Fitting a minibinder to a glutathione S-transferase domain protein

A binding site that mixes nonpolar side chains with charges of both signs poses a difficult chemical problem. Covering nonpolar surface is favorable, but each charge covered along with it loses water and needs a partner in return. The target here, a glutathione S-transferase domain protein from Actinomycetes, presents such a site to a helical minibinder of 63 residues. All the structures and binding effects below, however reasonable they look, are computed and not measured.

Target sequence: MTVDETLLHLCTPAERAAYELAGRIAPPSLDEVGFVHLSTPDQVALPAQRLFAGRTDLSLLVVDPAVLTDAGVEVRWEPGVPGDPESMRFPHAYGAVPAEAIRAVLPYPPGPDGFTAPQLP

Starting binder: RPTPERVRRFVEEVIREIREVKRRDPGDRQRLADLFYRLRILLFYGLPGMGYAAAERLVASLE

The predicted pose of the binder on its target:
């Protein structure tokens, strides 16, 4: 899996614990807005800063999109927050992401000036 | 996707919970942080007419 094929899910410690118990990524947002929010490595700092400014305890779940395809979980590339450029598209998974899609769990602390692009293995 | 009406009901529920936690246990900072995060998800991604600035103004009014 290359960086260009890598999808990431930001999560809190409470969400991570819930996912481990359930065996899948099914945050409340799946029911409440209809999808699981994902990002590419180039994108993820923006939602991290918008949703989680100042948090030092986040994890990135590295998600293999081929496993999503095999599980029948549709990924749509859709606009982010209203008012963002139309060319700025984020991967949204329309279904729970199975735990077998998780290739790695990485800490994602902010830098001194906020979140920056993550270093991936 | 849920309808905007359904998303607004979720927003109202989260706002109600934020106010309840602030009243009964304002020292539970982790719970409040998690609720404010959930509120942002709803506002950013669940309501197509909501922009980033309007969402942040609503959030600020509750902090």
């Amino acid at each position: 899996m290359t960086v260009d094929e890598t999808l990431l899910h930001l999560c809190t410690p409470a969400e991570r614990a819930a996912y481990e118990l359930a065996g899948r990524i099914a945050p409340p947002s799946l029911d409440e807005v209809g999808f699981v929010h994902l990002s590419t490595p180039d994108q993820v700092a923006l939602p991290a800063q918008r949703l989680f400014a100042g948090r030092t305890d986040l994890s990135l779940l590295v998600v293999d999109p081929a496993v999503l395809t095999d599980a029948g979980v549709e990924v749509r590339w859709e606009p982010g927050v209203p008012g963002d450029p139309e060319s700025m598209r984020f991967p949204h998974a329309y279904g729970a992401v199975p735990a077998e899609a998780i290739r790695a769990v990485l800490p994602y602390p902010p830098g001194p000036d906020g979140f920056t692009a993550p270093q991936l293995p | 996707r849920p309808t905007p009406e359904r998303v607004r009901r979720f927003v109202e529920e989260v706002i109600r919970e934020i106010r309840e936690v602030k009243r009964r246990d304002p020292g539970d900072r982790q719970r409040l942080a998690d609720l404010f995060y959930r509120l942002r998800i709803l506002l950013f991604y669940g309501l197509p007419g909501m922009g980033y600035a309007a969402a942040e103004r609503l959030v600020a009014s509750l902090e």

Each mutant is made from the running best, initially the starting binder, and compared with it. The first mutation is R1M. Binder Arg1, in the N-terminal loop, lies against target Phe35, forms a salt bridge with Glu78 and hydrogen-bonds to Tyr94. The result is a large predicted loss. Met1 touches only target Tyr94, and binder Phe44 loses contact with target Arg50. Methionine is long but uncharged, so the missing polar bonds are the likely cause.

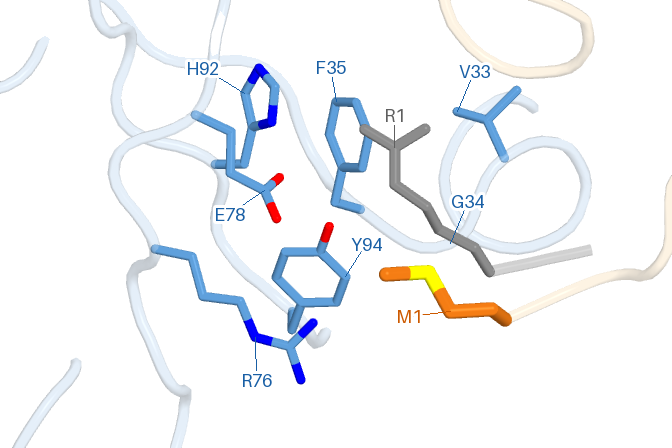
R1M, with the old side chain in gray, the new one in orange, and target residues including Phe35, Glu78 and Tyr94 in blue. The close-ups each come from a single predicted structure, whose polar contacts are dashed; the text goes by what most predictions agree on, which may be fewer bonds.

Y52D replaces a tyrosine in the binder's third helix that rests against target Arg50. This mutant ranks far worse. It cannot be placed reliably on the target, so its contacts are unknown. Although aspartate might seem a good partner for arginine, target Val81, Pro82 and Asp84 are also nearby and may make a negative charge unwelcome.

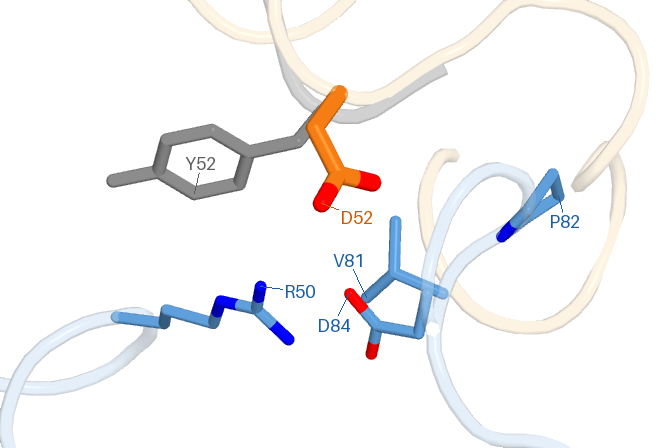
Y52D laid onto the earlier design's pose, with target Arg50, Val81, Pro82 and Asp84.

In the binder's second helix, Leu42 touches target Glu32, and L42F makes it aromatic. Predicted affinity is much lower. No dependable binding mode emerges, perhaps because the rigid ring does not fit the space that leucine occupies.

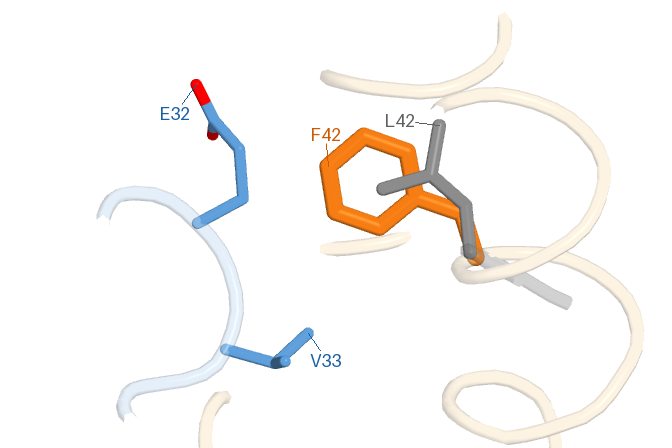
L42F beside target Glu32 and Val33.

The next mutant combines R1Y with Y45L. Binder Arg1 engages target Phe35, Glu78 and Tyr94, while binder Tyr45, in the second helix, sits among target Val33, Phe35, His37, Gly80 and Val81 and hydrogen-bonds to His37. The pair is expected to make a far weaker binder. Its position on the target is uncertain. Both mutations remove groups that made polar bonds, and the blame cannot be divided between them.

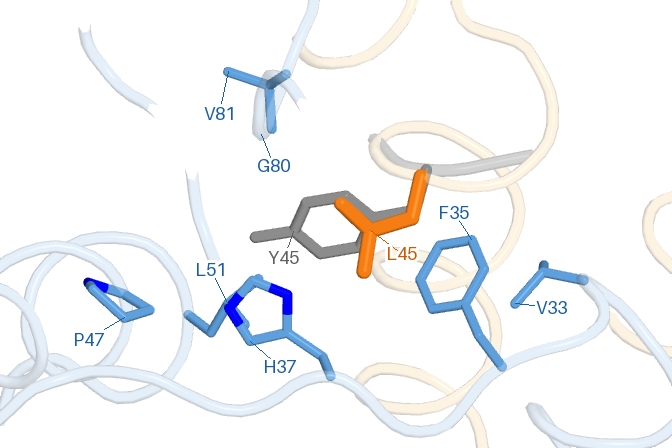
Y45L among target Val33, Phe35, His37, Gly80 and Val81.

I41V removes one carbon from a second-helix side chain that contacts target Ser29, Val33 and Leu51. It brings a predicted gain and is carried forward in the running best. Binder Val41 retains only the contact with target Val33, so the contacts do not explain the improvement. Possibly the smaller side chain lets the helix settle more comfortably.

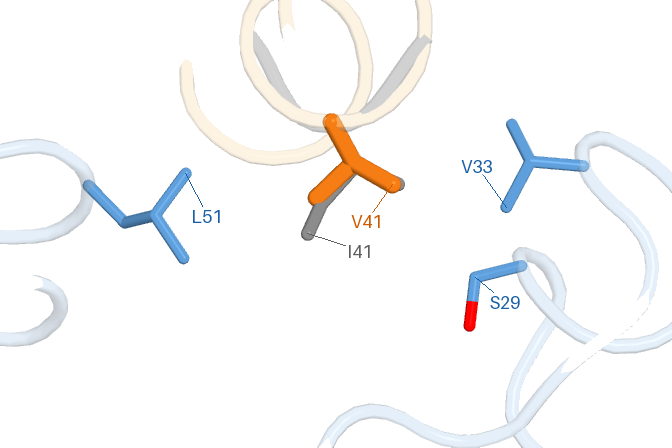
I41V with target Ser29, Val33 and Leu51.

Phe10, in the binder's first helix, leans on target Glu32, and F10W enlarges its ring system. The modelled interaction gets much weaker. There is no trustworthy arrangement to inspect, but as with L42F, added bulk near Glu32 may be hard to accommodate.

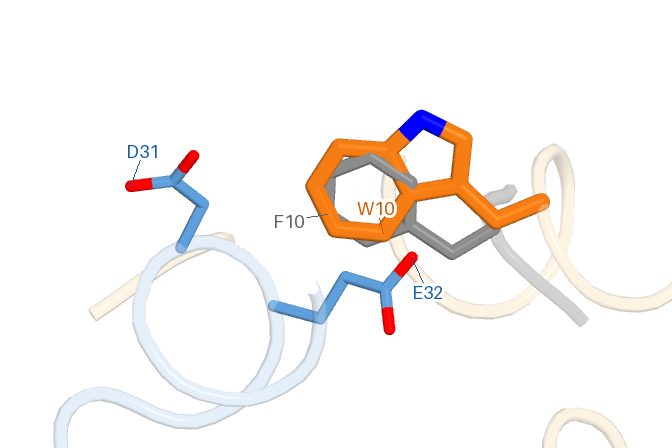
F10W near target Asp31 and Glu32.

Y37R and R38N change neighbors in the second helix. Binder Tyr37 touches target Thr12, Glu15, Leu51 and Phe52, with a hydrogen bond to Glu15, and binder Arg38 forms a salt bridge with target Glu32. Together the mutations give a large predicted loss. The geometry of the complex is unresolved. Removal of the salt bridge is a plausible cause, though the new arginine could also contribute.

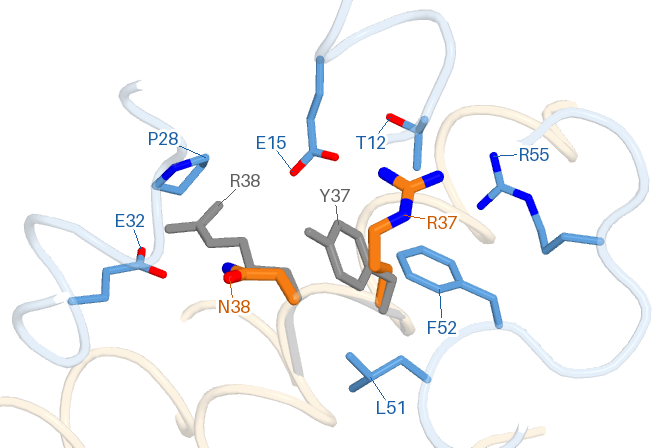
Y37R and R38N laid onto the earlier design's pose, with target Glu15, Pro28, Glu32, Leu51 and Phe52.

Another double mutant, Y37S with Y52L, replaces two binder tyrosines, the first lying against target Thr12, Glu15, Leu51 and Phe52 and the second against target Arg50. Predicted affinity is higher, and both mutations join I41V in the running best. Binder Ser37 hydrogen-bonds to the backbone of target Leu51 and still touches Phe52, whereas binder Leu52 only grazes target Val81 and Pro82. Elsewhere, binder Arg38 reaches target Pro28, binder Val41 trades target Val33 for Leu51, and binder Tyr45 also meets Leu51. A small serine may let the helix seat differently, but neither mutation can be credited alone. The result also suggests that Y52D suffered more from adding aspartate than from removing tyrosine.

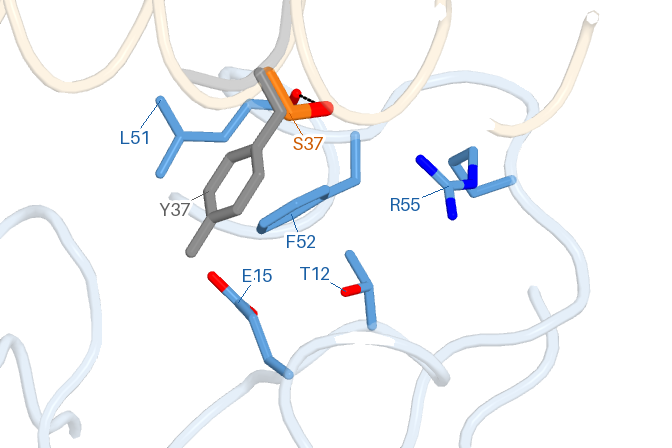
Y37S with target Thr12, Glu15, Leu51, Phe52 and Arg55.

F10N puts a small polar amide in place of the binder ring that covers target Glu32. The mutant ranks worse than the running best. Asn10 makes only marginal contact with Glu32, which suggests that the ring supplies useful packing.

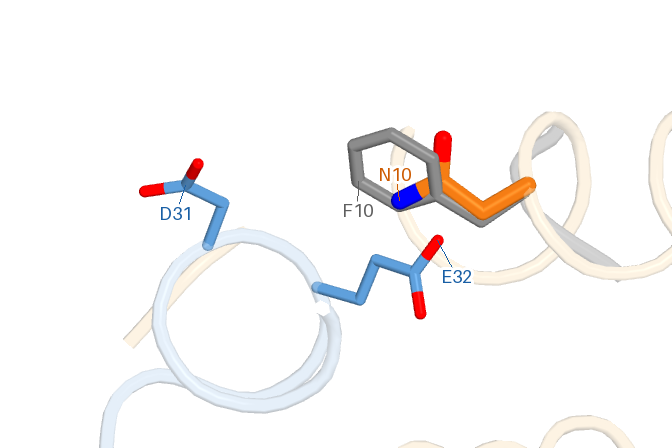
F10N near target Asp31 and Glu32.

Nearby in the first helix, V7H alters a valine that just brushes target Glu32. This is expected to be a weaker binder. His7 has similarly little contact, and binder Phe10 now touches target Asp31. Binder Arg1 gives up its salt bridge to target Glu78 and its hydrogen bond to Tyr94, instead resting against Tyr94 and bonding to the backbone of Val33. The cost may therefore be indirect, arising from the rearranged N-terminus.

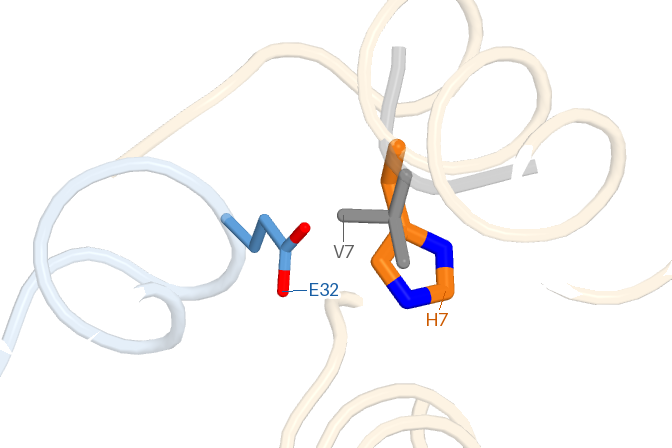
V7H beside target Glu32.

F10A cuts the binder side chain lying on target Glu32 down to a methyl group. Predicted affinity is lower. Ala10 still touches Glu32, as binder Val7 now does, and binder Ser37 and the Ala33 backbone gain hydrogen bonds to target Arg55. However, binder Arg1 loses its interactions with target Phe35, Glu78 and Tyr94. Since larger and smaller replacements both rank worse, phenylalanine may have the size that holds this end of the binder in position.

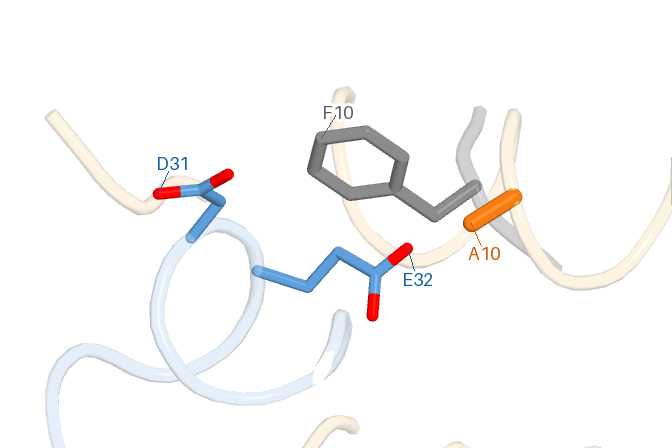
F10A near target Asp31 and Glu32.

R38Y and Y45H come together. Binder Arg38 touches target Pro28 and pairs with Glu32, while binder Tyr45 contacts target Val33, Phe35, Leu51, Gly80 and Val81 as well as its hydrogen-bond partner His37. The mutant ranks far worse. No reliable complex is predicted. One mutation removes a charge and the other shortens an extensively engaged side chain, so either could be responsible.

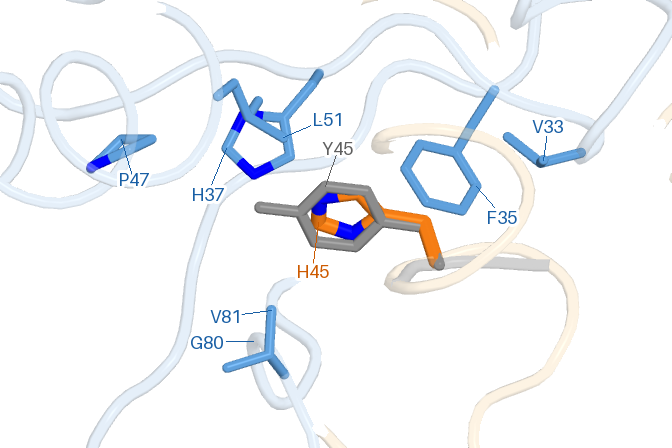
Y45H laid onto the earlier design's pose, with target Val33, Phe35, His37, Leu51 and Val81.

Y45W places a larger ring in that same pocket, where the binder's tyrosine hydrogen-bonds to target His37. A large predicted loss follows. Trp45 still touches target Phe35, His37 and Leu51, but the hydrogen bond is gone, along with the contacts to Val33, Gly80 and Val81. The pocket apparently suits the shape and hydroxyl of tyrosine, consistent with the double mutants that put leucine or histidine here.

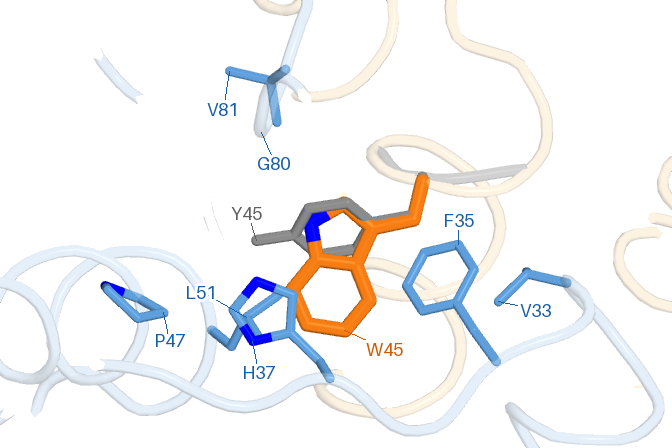
Y45W among target Val33, Phe35, His37, Leu51, Gly80 and Val81.

P2L with L42K changes the binder's loop proline, which contacts target Glu32 and Val33, and its leucine beside Glu32. The modelled interaction becomes far weaker. Where this mutant would sit is unclear. Losing proline may loosen the loop, and lysine may be a poor packing substitute even next to a glutamate, but the two effects cannot be separated.

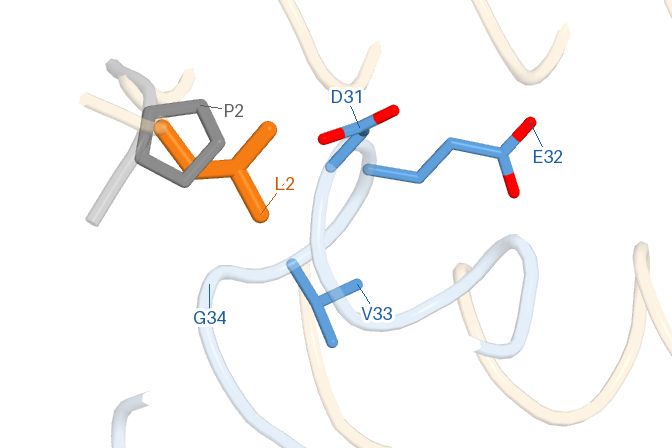
P2L laid onto the earlier design's pose, with target Asp31, Glu32, Val33 and Gly34.

L42S exchanges the leucine against target Glu32 for a small hydroxyl-bearing residue. Predicted affinity is much lower. Ser42 does hydrogen-bond to Glu32, and further bonds link binder Ser37 and the Ala33 backbone to target Arg55, and binder Arg40 to the backbone of target Arg50. Against this, binder Arg1 loses its salt bridge to target Glu78, binder Ser37 its bond to target Leu51, and binder Phe44 its contact with target Val81. Taken with the phenylalanine and lysine mutants, this suggests that leucine acts as a nonpolar spacer of suitable size, whose loss new hydrogen bonds do not repay.

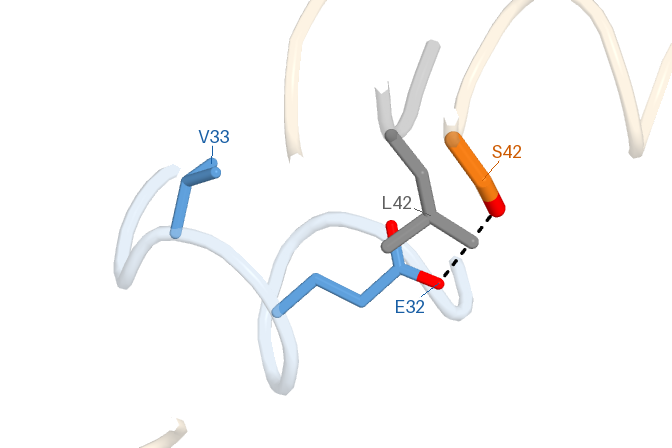
L42S beside target Glu32 and Val33.

R38Y now appears alone, replacing the binder arginine that touches target Pro28 and pairs with Glu32. It is expected to be a much weaker binder. Again the complex has no well-defined arrangement, so this mutation is damaging even without Y45H. Neither tyrosine nor the earlier asparagine can offer Glu32 a positive charge, which points to the salt bridge as important.

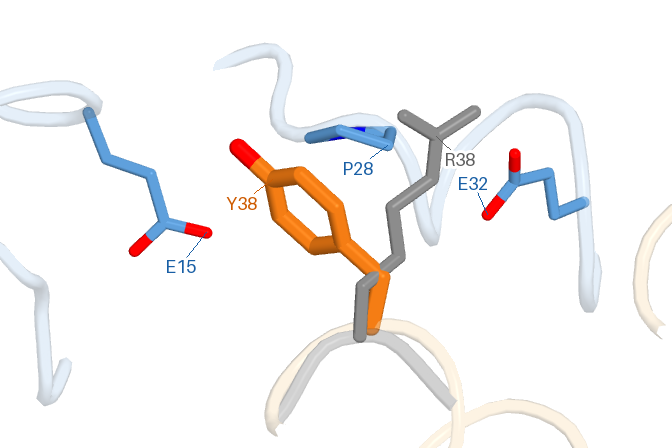
R38Y laid onto the earlier design's pose, with target Glu15, Pro28 and Glu32.

F44W enlarges a second-helix ring that, in the running best, lies against target Leu51 and Val81. The modelled interaction gets stronger, and the mutation is kept. Trp44 holds both contacts and extends to target Arg50. Binder Tyr45 gains target His92 while leaving Leu51 and Val81, and binder Ala33 no longer touches target Arg55. The broader indole probably helps by covering more surface, including part of the arginine.

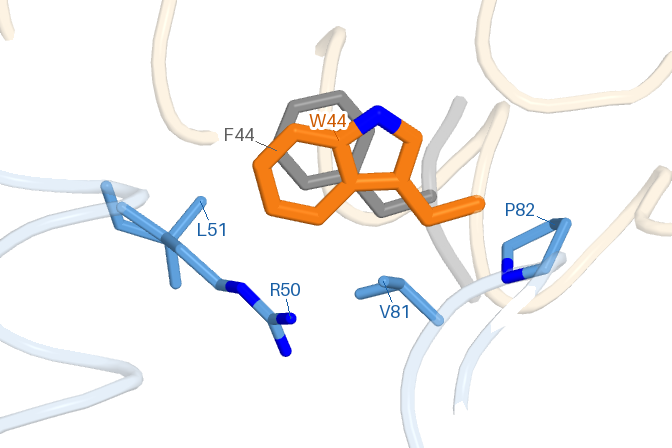
F44W with target Arg50, Leu51, Val81 and Pro82.

The best design overall carries Y37S, I41V, F44W and Y52L. It ranks far better than the starting binder, and its interface is predicted with confidence.

Final binder: RPTPERVRRFVEEVIREIREVKRRDPGDRQRLADLFSRLRVLLWYGLPGMGLAAAERLVASLE

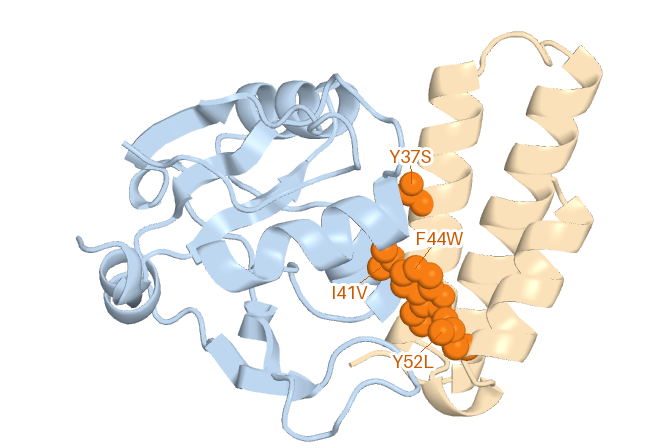
The whole final complex, with the target in pale blue, the binder in pale orange and the side chains that differ from the start as orange spheres.

The predictions favor a binder that meets this target's charges with opposite ones: binder Arg1 with target Glu78, and binder Arg38 with target Glu32. Binder Asp34 also pairs with target Arg55, and binder Arg40 lies against target Leu51, though neither was mutated. They favor two aromatic anchors on the binder's second helix, Tyr45 hydrogen-bonded to target His37 and Trp44 spread across target Arg50, Leu51 and Val81. Around target Glu32 they prefer the binder's original nonpolar Phe10 and Leu42, along with Val7 and, on less direct evidence, Pro2.

Smaller side chains are favored at binder position 41, as valine, and at position 37, as a serine bonded to the target backbone, although that serine is supported only together with Leu52. The changes to avoid, according to the predictions, are removing the charge at binder position 1 or 38, replacing Tyr45, placing aspartate at 52, and enlarging or shrinking the side chains at 10 and 42. A new hydrogen bond is no assurance of a predicted gain, particularly when an established salt bridge is lost elsewhere.